Q: What surface of the target does this binder cover?

A: The target is a SUKH-4 family immunity protein from Streptomyces, possibly one domain of it. The binder, an antibody Fv with a heavy chain (HC) and a light chain (LC), covers an acidic, partly greasy helix, the tail that follows it, and a nearby loop rich in arginine.

Q: Here are the sequences, each chain numbered sequentially from its first residue.
Target: MREGAVYALADGEEEINYSPIHRDVESLVYALTKFGALLQELQRDRRGVGERVDALRGEITEFDPLPFADEESPWNPVFEEVVDGIW
Starting binder: VH: EVQLLESGGGLVQPGGSLRLSCAASGFTISSYSMAWVRQAPGKGLEWVSLLTEALDATYYADSVKGRFTISRDNSKNTLFLQMNRLRVEDTAVYFCVRYAPGSRGAIDLWGRGTLVTVSS VL: DIQMTQSPSTLSASVGDRVTMTCRASQTIEDYLAWYQQKPGKAPKLLIYQISNLQSGIPSRFSGSGSGTEFTLTISSLQPDDVATYYCQQNFQPITFGLGTKVEIK

Computed backbone of the complex, before any changes:
Amino acid sequence: MREGAVYALADGEEEINYSPIHRDVESLVYALTKFGALLQELQRDRRGVGERVDALRGEITEFDPLPFADEESPWNPVFEEVVDGIW
Amino acid sequence: EVQLLESGGGLVQPGGSLRLSCAASGFTISSYSMAWVRQAPGKGLEWVSLLTEALDATYYADSVKGRFTISRDNSKNTLFLQMNRLRVEDTAVYFCVRYAPGSRGAIDLWGRGTLVTVSS
Amino acid sequence: DIQMTQSPSTLSASVGDRVTMTCRASQTIEDYLAWYQQKPGKAPKLLIYQISNLQSGIPSRFSGSGSGTEFTLTISSLQPDDVATYYCQQNFQPITFGLGTKVEIK
Repeated sequence: MREGAVYALADGEEEINYSPIHRDVESLVYALTKFGALLQELQRDRRGVGERVDALRGEITEFDPLPFADEESPWNPVFEEVVDGIW
Repeated sequence: EVQLLESGGGLVQPGGSLRLSCAASGFTISSYSMAWVRQAPGKGLEWVSLLTEALDATYYADSVKGRFTISRDNSKNTLFLQMNRLRVEDTAVYFCVRYAPGSRGAIDLWGRGTLVTVSS
Repeated sequence: DIQMTQSPSTLSASVGDRVTMTCRASQTIEDYLAWYQQKPGKAPKLLIYQISNLQSGIPSRFSGSGSGTEFTLTISSLQPDDVATYYCQQNFQPITFGLGTKVEIK
């Protein structure tokens, strides 16, 4: 991801790593790729951002159930900010 | 008590530099998206720069891109705005602001502002 | 960019009057709308967010309504403390503010 915002989600500095957040590196790369694509689309058109975030959450979960298995997912603050119009 | 206090404003010549500071108290600055909003004398409000809570992404208004840098120092609970190559049109009161989570981008906390005057 | 047009530019009313001001967006902003009060020499203060949610500590005489592109801030009974300039703000795209409605007492 070249926008530089999501590298830390799985870097493990707080003992957060692929196992508790993502199943493996492939899952993390998938999620980051989908997130980057969403951000590109939102720069052009933000209509229905809540529905698009929900769809992204579903796509990530279908690929890997771990990132959103816990209600305190590290992705939640990111998605909340996207919905708020911060990103 | 929750508050933001800006400092570092002053009179500067065109082409000069200033660094604004915004000390936060009563909350942890790294837990919120933060921004700078400015108001030229007698004018409306203009967003300047944003630092996201998640992942520390930075965004800038086109009018300041390449000249201004937003940053924070979590150990000092302080937000900064480095302003370089200042122009007369950058003259304004600069407010440090905090976004309210879950509010669709509303700003629930404003500092008192610090005046920057760019004049020869 | 999304233009936010506020009207009227200046509003004069008597204490106790019901006061209404409008904010119109150049395109839909859904519910990404907030209202601020600013008194001379002071920072703005958040009144209402997400069209109609009253911020904590704000008197209940303030209310907001609207949808999509047209929004209204209402003061049910104008008080002397309400003399200020009121700004609407959108955050559906990069944040922009209206130019304000100045409220005065006759």
Which contacts matter at the outset?

A: On the target, the helix offers Val78, Glu81, Val83 and Asp84, the tail offers Gly85, Ile86 and Trp87, and the loop offers Arg46, Arg47 and Gly48. HC Leu50, Thr52, Leu55 and Ala57 lie against greasy parts of this surface, while HC residues 102 to 105 hydrogen-bond to Asp84 through their backbone. LC Glu30, Tyr32, Asn91 and Phe92 cover the other side. All of these structures, and every binding result below, are model predictions, so experiments could show something different. The starting binder is the first reference.

Q: So if I introduce HC L55I + HC S103P + HC G105P, does binding go down?

A: Yes, it is predicted to drop. In the reference, HC Leu55 sits among the target's Ala5, Val6, Leu9 and Trp87, and HC Ser103 and Gly105 hold Asp84 by backbone hydrogen bonds. The model can't place the mutant reliably, so its new contacts are unreadable. Proline stiffens a backbone, which may disturb the Asp84 bonds, but the three swaps can't be separated. The reference stays.

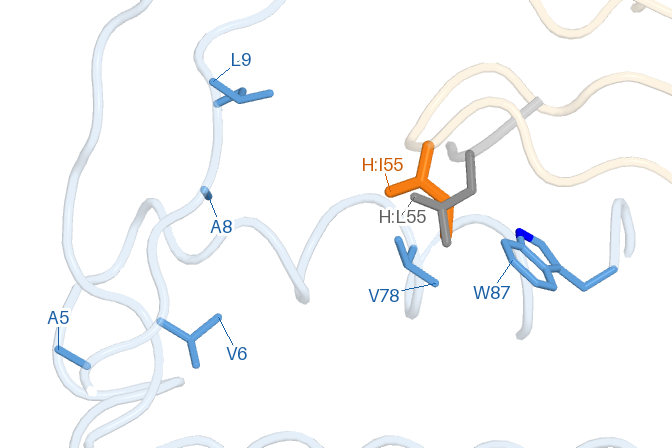
HC L55I beside the target's Ala5, Val6, Ala8, Leu9, Val78 and Trp87, with the old side chain in gray, the new one in orange and the target in blue. Each close-up shows one of several predicted models, with close polar atoms joined by dashes; the description keeps to bonds found in a majority of the models.

Q: Is the HC S33N + HC L55N + LC Y32E variant a stronger binder than the running best?

A: No, it is predicted to be much weaker. HC Ser33 hydrogen-bonds to the target's Glu81, HC Leu55 fills its greasy spot, and LC Tyr32 lies on Val83 and Asp84 while its side chain bonds to Val83's backbone. No trustworthy arrangement emerges for the mutant. Polar Asn55 and a negative Glu32 near Asp84 both look ill-suited, though neither is tested alone. The reference is unchanged.

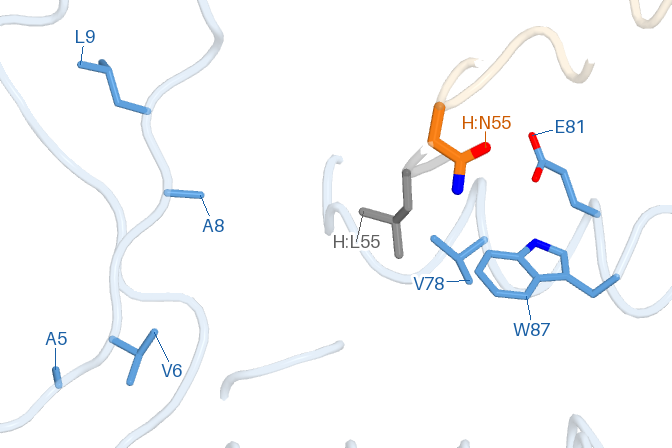
HC L55N with the target's Ala5, Val6, Ala8, Leu9, Val78, Glu81 and Trp87.

Q: Indicate whether HC S33D raises, lowers, or preserves binding to the target.

A: The prediction is that it preserves it. Ser33's hydrogen bond to the target's Glu81 gives way to Asp33, which touches Glu81 and Ile86 but brings a second negative charge close to Glu81. HC Leu55 also loses its contact with Leu9. The new contact with Ile86 may offset the charge clash. The swap isn't carried forward.

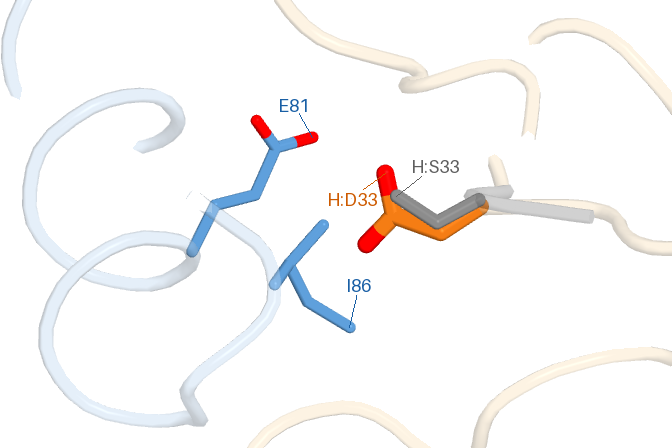
HC S33D facing the target's Glu81 and Ile86.

Q: So if I introduce HC R104P, does binding go down?

A: Yes, a large drop is predicted. HC Arg104 meets the target's Asp84 through a backbone hydrogen bond, and for the mutant the model finds no dependable interface. Since the contact is made by backbone, proline's rigidity is a plausible cause. The reference keeps Arg104.

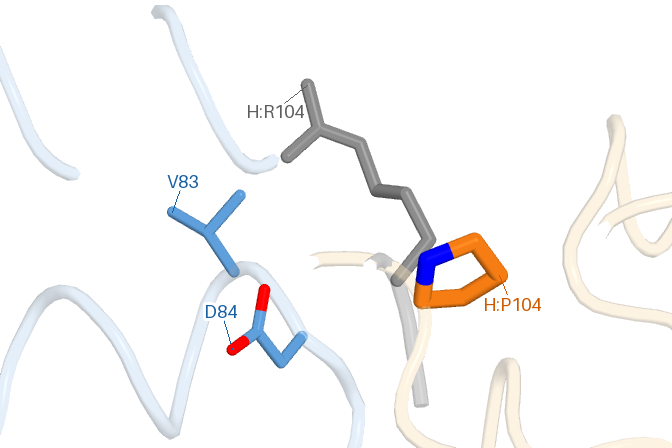
HC R104P near the target's Val83 and Asp84.

Q: Is the HC S103G + HC G105L variant a stronger binder than the running best?

A: No, it is predicted to be far weaker. Both positions bond to the target's Asp84 through their backbone in the reference, and the mutant's placement is too uncertain to read. Leucine is bulkier and less flexible than glycine, so it may not fit at 105, but the pair is tested only together. The reference stands.

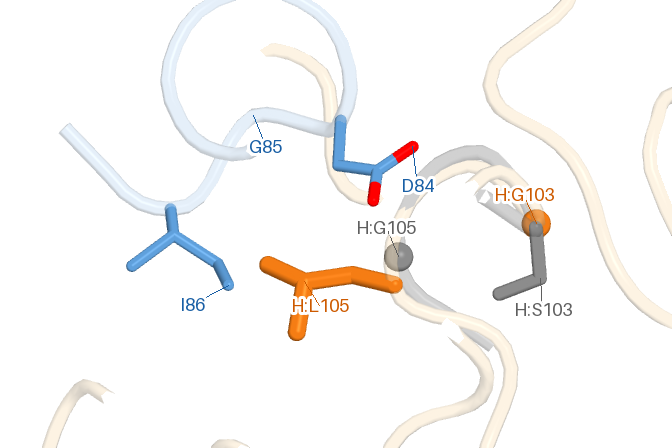
HC G105L + HC S103G by the target's Asp84, Gly85 and Ile86.

Q: Indicate whether HC Y59W + LC T28L + LC E30N raises, lowers, or preserves binding to the target.

A: It is expected to preserve it. HC Tyr59 only grazes the target's Ile86 and Trp87, whereas Trp59 rests firmly on Trp87. On the light chain, Thr28's light touch on Arg47 disappears, and Glu30's side-chain bond to the backbone of Gly48 becomes a faint brush against Arg46 and Arg47. The whole binder also shifts. Gains on one chain may cancel losses on the other, but the swaps can't be untangled. None is kept.

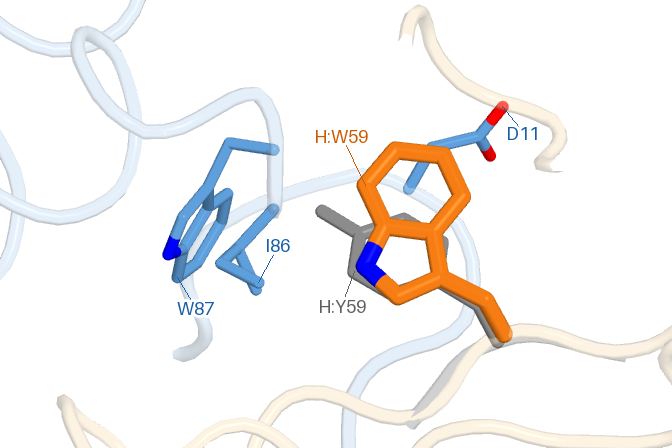
HC Y59W with the target's Asp11, Ile86 and Trp87, the old binder laid onto the new pose.

Q: So if I introduce HC S33Y, does binding go down?

A: Yes, the model expects a drop. Ser33 is small and hydrogen-bonds to the target's Glu81; the Tyr33 mutant has no reliable predicted placement. The ring may simply be too large for this spot. Ser33 remains in the reference.

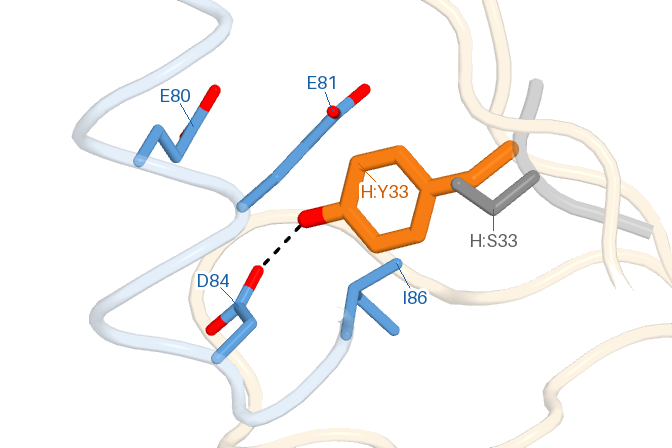
HC S33Y around the target's Glu80, Glu81, Asp84 and Ile86.

Q: Is the HC S33A variant a stronger binder than the running best?

A: Yes, it is predicted to be stronger. The hydrogen bond from Ser33 to the target's Glu81 is lost, and Ala33 instead nestles against Ile86. A small, greasy side chain seems to suit this spot better than a polar one. This mutant becomes the reference, so Ala33 is carried forward.

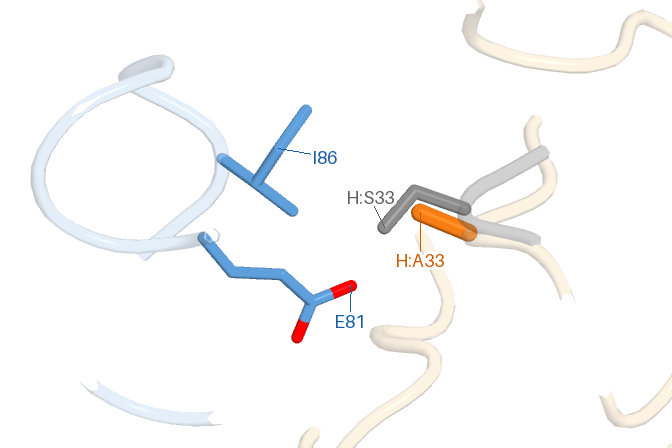
HC S33A next to the target's Glu81 and Ile86.

Q: Indicate whether HC L50I + HC L55S raises, lowers, or preserves binding to the target.

A: It is predicted to lower it. In the current reference, HC Leu50 lies on the target's Ile86 and HC Leu55 covers Val78 and Trp87. Ile50 has only slight contact with Ile86, and Ser55 reaches Trp87 but not Val78. Less greasy contact is a likely reason, though the two swaps share the result. Both leucines stay.

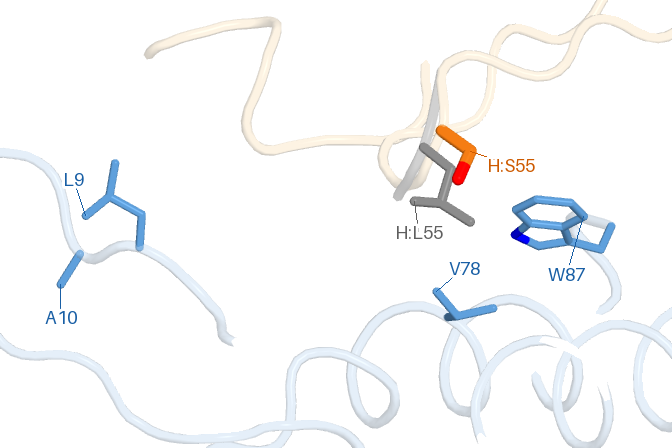
HC L55S among the target's Leu9, Ala10, Val78 and Trp87.

Q: So if I introduce HC L55K + LC Y32K, does binding go down?

A: Yes, a steep fall is predicted. HC Leu55 covers the target's Val78 and Trp87, and LC Tyr32 lies on Val83 and Asp84 and bonds to Val83's backbone. The mutant's interface can't be modelled with confidence. A charged lysine is a poor match for the greasy patch under position 55, but the data don't say which swap does the harm. Neither is adopted.

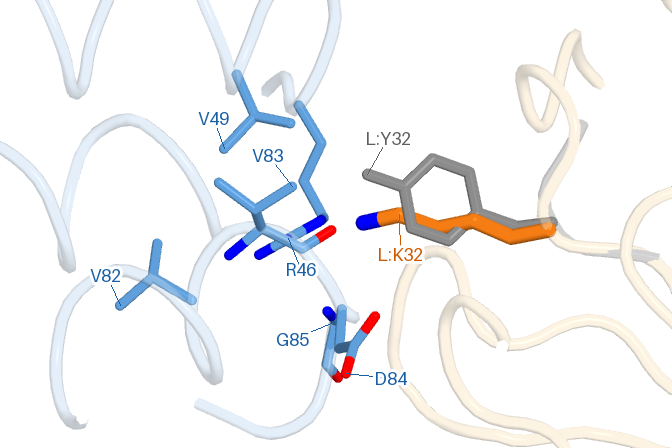
LC Y32K with the target's Arg46, Val49, Val82, Val83, Asp84 and Gly85, the mutant laid onto the earlier design's pose.

Q: Is the HC T52L variant a stronger binder than the running best?

A: No, it is predicted to be weaker, even though Leu52 touches the target's Glu81 as well as the Ile86 and Trp87 that Thr52 already meets. Around it, HC Leu55 swaps Val78 for other contacts, HC Ala57 leaves Trp87, and LC Asn91 loses its bond to Gly85's backbone. The bulkier side chain may be displacing its neighbours. Thr52 stays.

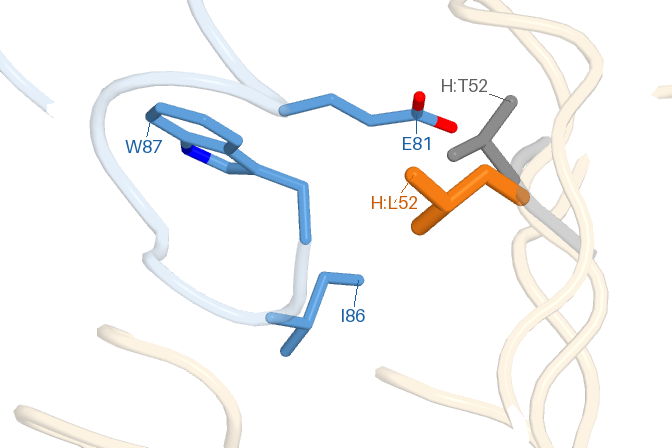
HC T52L against the target's Glu81, Ile86 and Trp87.

Q: Indicate whether HC E53Q + HC A57V raises, lowers, or preserves binding to the target.

A: It is predicted to raise it. HC Glu53 bonds to the target's Glu81 through its backbone while holding a like charge nearby; Gln53 keeps the bond and removes that charge. Val57 stays on Trp87, as Ala57 did, with a larger greasy side chain. Either change could help, and this mutant doesn't separate them. Both join Ala33 in the new reference.

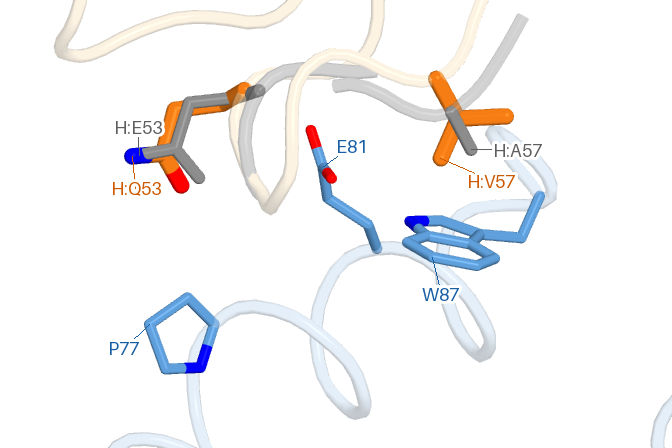
HC E53Q + HC A57V near the target's Pro77, Glu81 and Trp87.

Q: So if I introduce HC Q53R + HC I107L + LC I95M, does binding go down?

A: No, it is predicted to go up. Arg53 keeps the backbone bond to the target's Glu81 and also lies along Pro77. Positions HC 107 and LC 95 have no steady target contact before or after. Elsewhere, LC Gln93 gains a side-chain bond to Trp87's backbone, while HC Leu50 loses Ile86. A positive charge near the acidic helix is a reasonable explanation, but the three swaps arrive together. All three enter the reference.

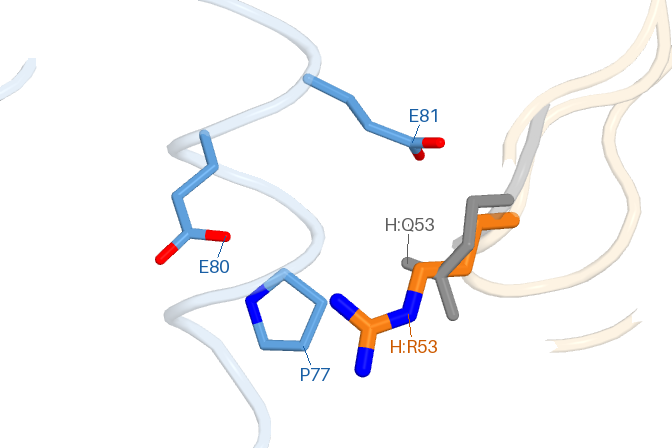
HC Q53R with the target's Pro77, Glu80 and Glu81.

Q: Is the HC T52F variant a stronger binder than the running best?

A: No, it is predicted to be much weaker. Thr52 sits on the target's Ile86 and Trp87, and with Phe52 the model settles on no convincing interface. The ring is probably too big for the space. Thr52 is retained.

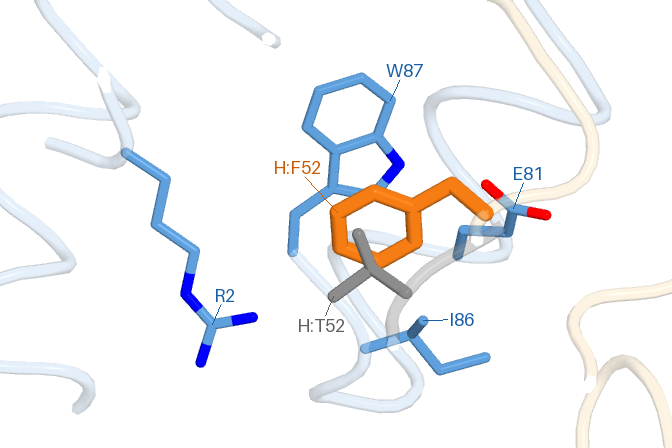
HC T52F beside the target's Arg2, Glu81, Ile86 and Trp87.

Q: Indicate whether LC Y32V raises, lowers, or preserves binding to the target.

A: It is predicted to preserve it. Tyr32 touches the target's Val83 and Asp84 and bonds to Val83's backbone, whereas Val32 makes no lasting contact. The contacts alone would suggest a loss, so they don't explain this result. The reference keeps Tyr32.

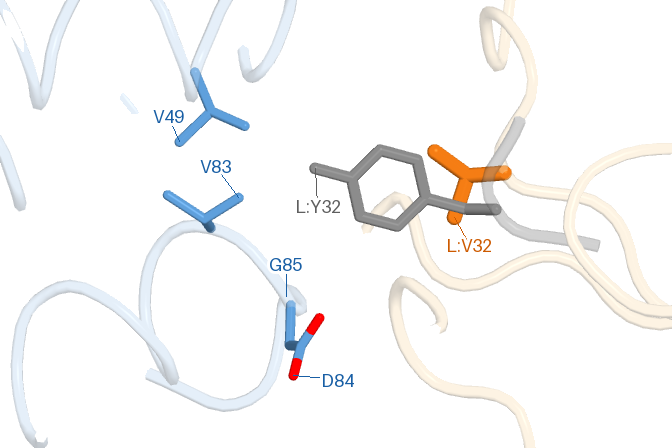
LC Y32V by the target's Val49, Val83, Asp84 and Gly85.

Q: So if I introduce HC V57G, does binding go down?

A: Yes, it is predicted to drop. Val57 lies on the target's Trp87, and Gly57 hardly meets it. Losing the greasy side chain is the likely reason, and here the swap is tested alone. Val57 stays.

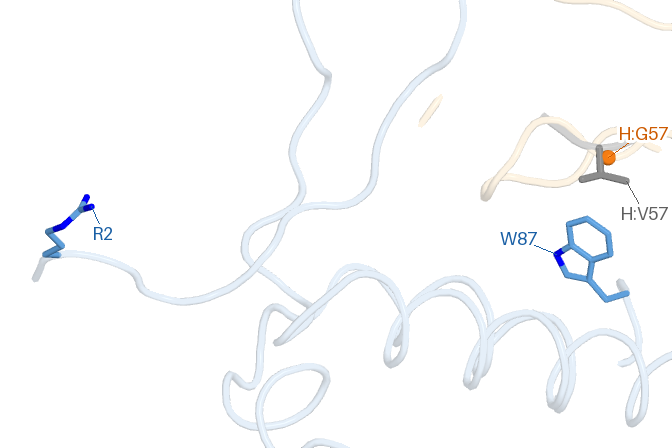
HC V57G with the target's Arg2 and Trp87.

Q: Is the HC R53E + HC L107I variant a stronger binder than the running best?

A: No, it is predicted to be weaker. Arg53 gives up its contact with the target's Pro77, and Glu53 keeps the backbone bond to Glu81 but puts like charges close together again. LC Gln93 also loses contacts with Arg46 and Gly85, while LC Phe92 gains a backbone bond to Arg46. Charge is the likelier cause, as position 107 has no steady contact either way. The reference holds.

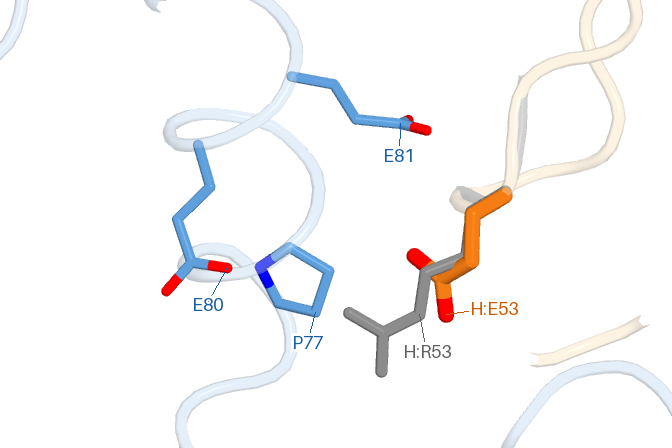
HC R53E facing the target's Pro77, Glu80 and Glu81.

Q: Indicate whether LC E30P raises, lowers, or preserves binding to the target.

A: It is predicted to lower it. Glu30 rests on the target's Arg47 and bonds through its side chain to Gly48's backbone; Pro30 has no steady contact. LC Thr28 leaves Arg47 and LC Gln93 leaves Gly85, though LC Phe92 gains a backbone bond to Arg46. Losing an acidic, polar side chain beside arginine is a plausible reason. Glu30 stays.

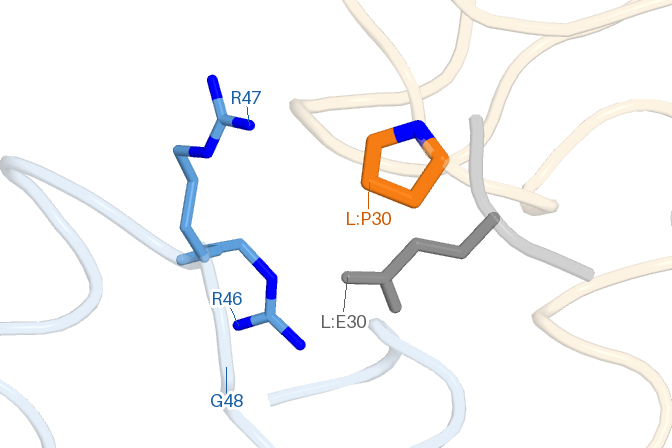
LC E30P near the target's Arg46, Arg47 and Gly48.

Q: Which mutant ends up as the best overall?

A: The one that introduces HC Q53R + HC I107L + LC I95M. Compared with the starting binder, it carries HC S33A + HC E53R + HC A57V + HC I107L + LC I95M, and it is predicted to bind far more strongly.
Final binder: VH: EVQLLESGGGLVQPGGSLRLSCAASGFTISSYAMAWVRQAPGKGLEWVSLLTRALDVTYYADSVKGRFTISRDNSKNTLFLQMNRLRVEDTAVYFCVRYAPGSRGALDLWGRGTLVTVSS VL: DIQMTQSPSTLSASVGDRVTMTCRASQTIEDYLAWYQQKPGKAPKLLIYQISNLQSGIPSRFSGSGSGTEFTLTISSLQPDDVATYYCQQNFQPMTFGLGTKVEIK

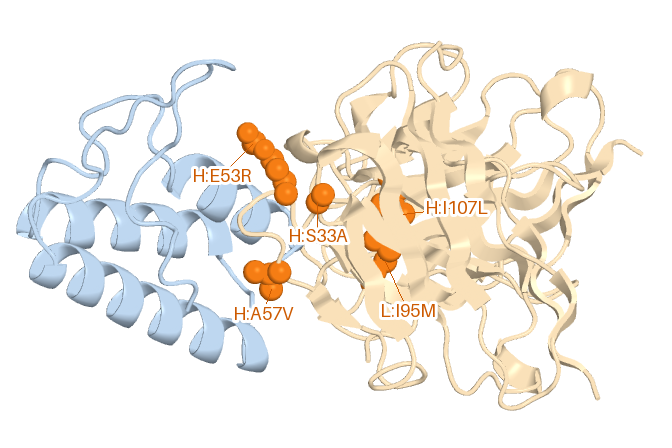
The whole final complex, with the target in pale blue, the binder in pale orange and the side chains that differ from the start as orange spheres.

Q: What does this target want from a binder?

A: The predictions favor a close, greasy fit over the target's Ile86 and Trp87. At HC 33 that means a small side chain: alanine does best, serine and aspartate rank level, and tyrosine is too much. HC 52 favors threonine over leucine or phenylalanine. HC 57 favors valine over glycine, and probably over alanine. HC 55 appears to need leucine, since isoleucine, asparagine, serine and lysine all appear in weaker mutants, though always alongside other swaps.

Facing the acidic helix, HC 53 seems best with arginine, then glutamine, then glutamate, again from combined swaps. HC 103 to 105 grip Asp84 through their backbone, so proline is best avoided, clearly at 104 and probably at 103 and 105; leucine at 105 is also suspect.

On the light chain, glutamate at 30 suits the arginine loop better than proline, while asparagine there appears only in a mixed mutant that ranks level. LC 32 is more tolerant: valine matches tyrosine, though glutamate and lysine occur only in mutants that fare much worse. In short, keep the side chains under the tail snug, avoid negative charge at HC 53, and leave the backbone around Asp84 undisturbed.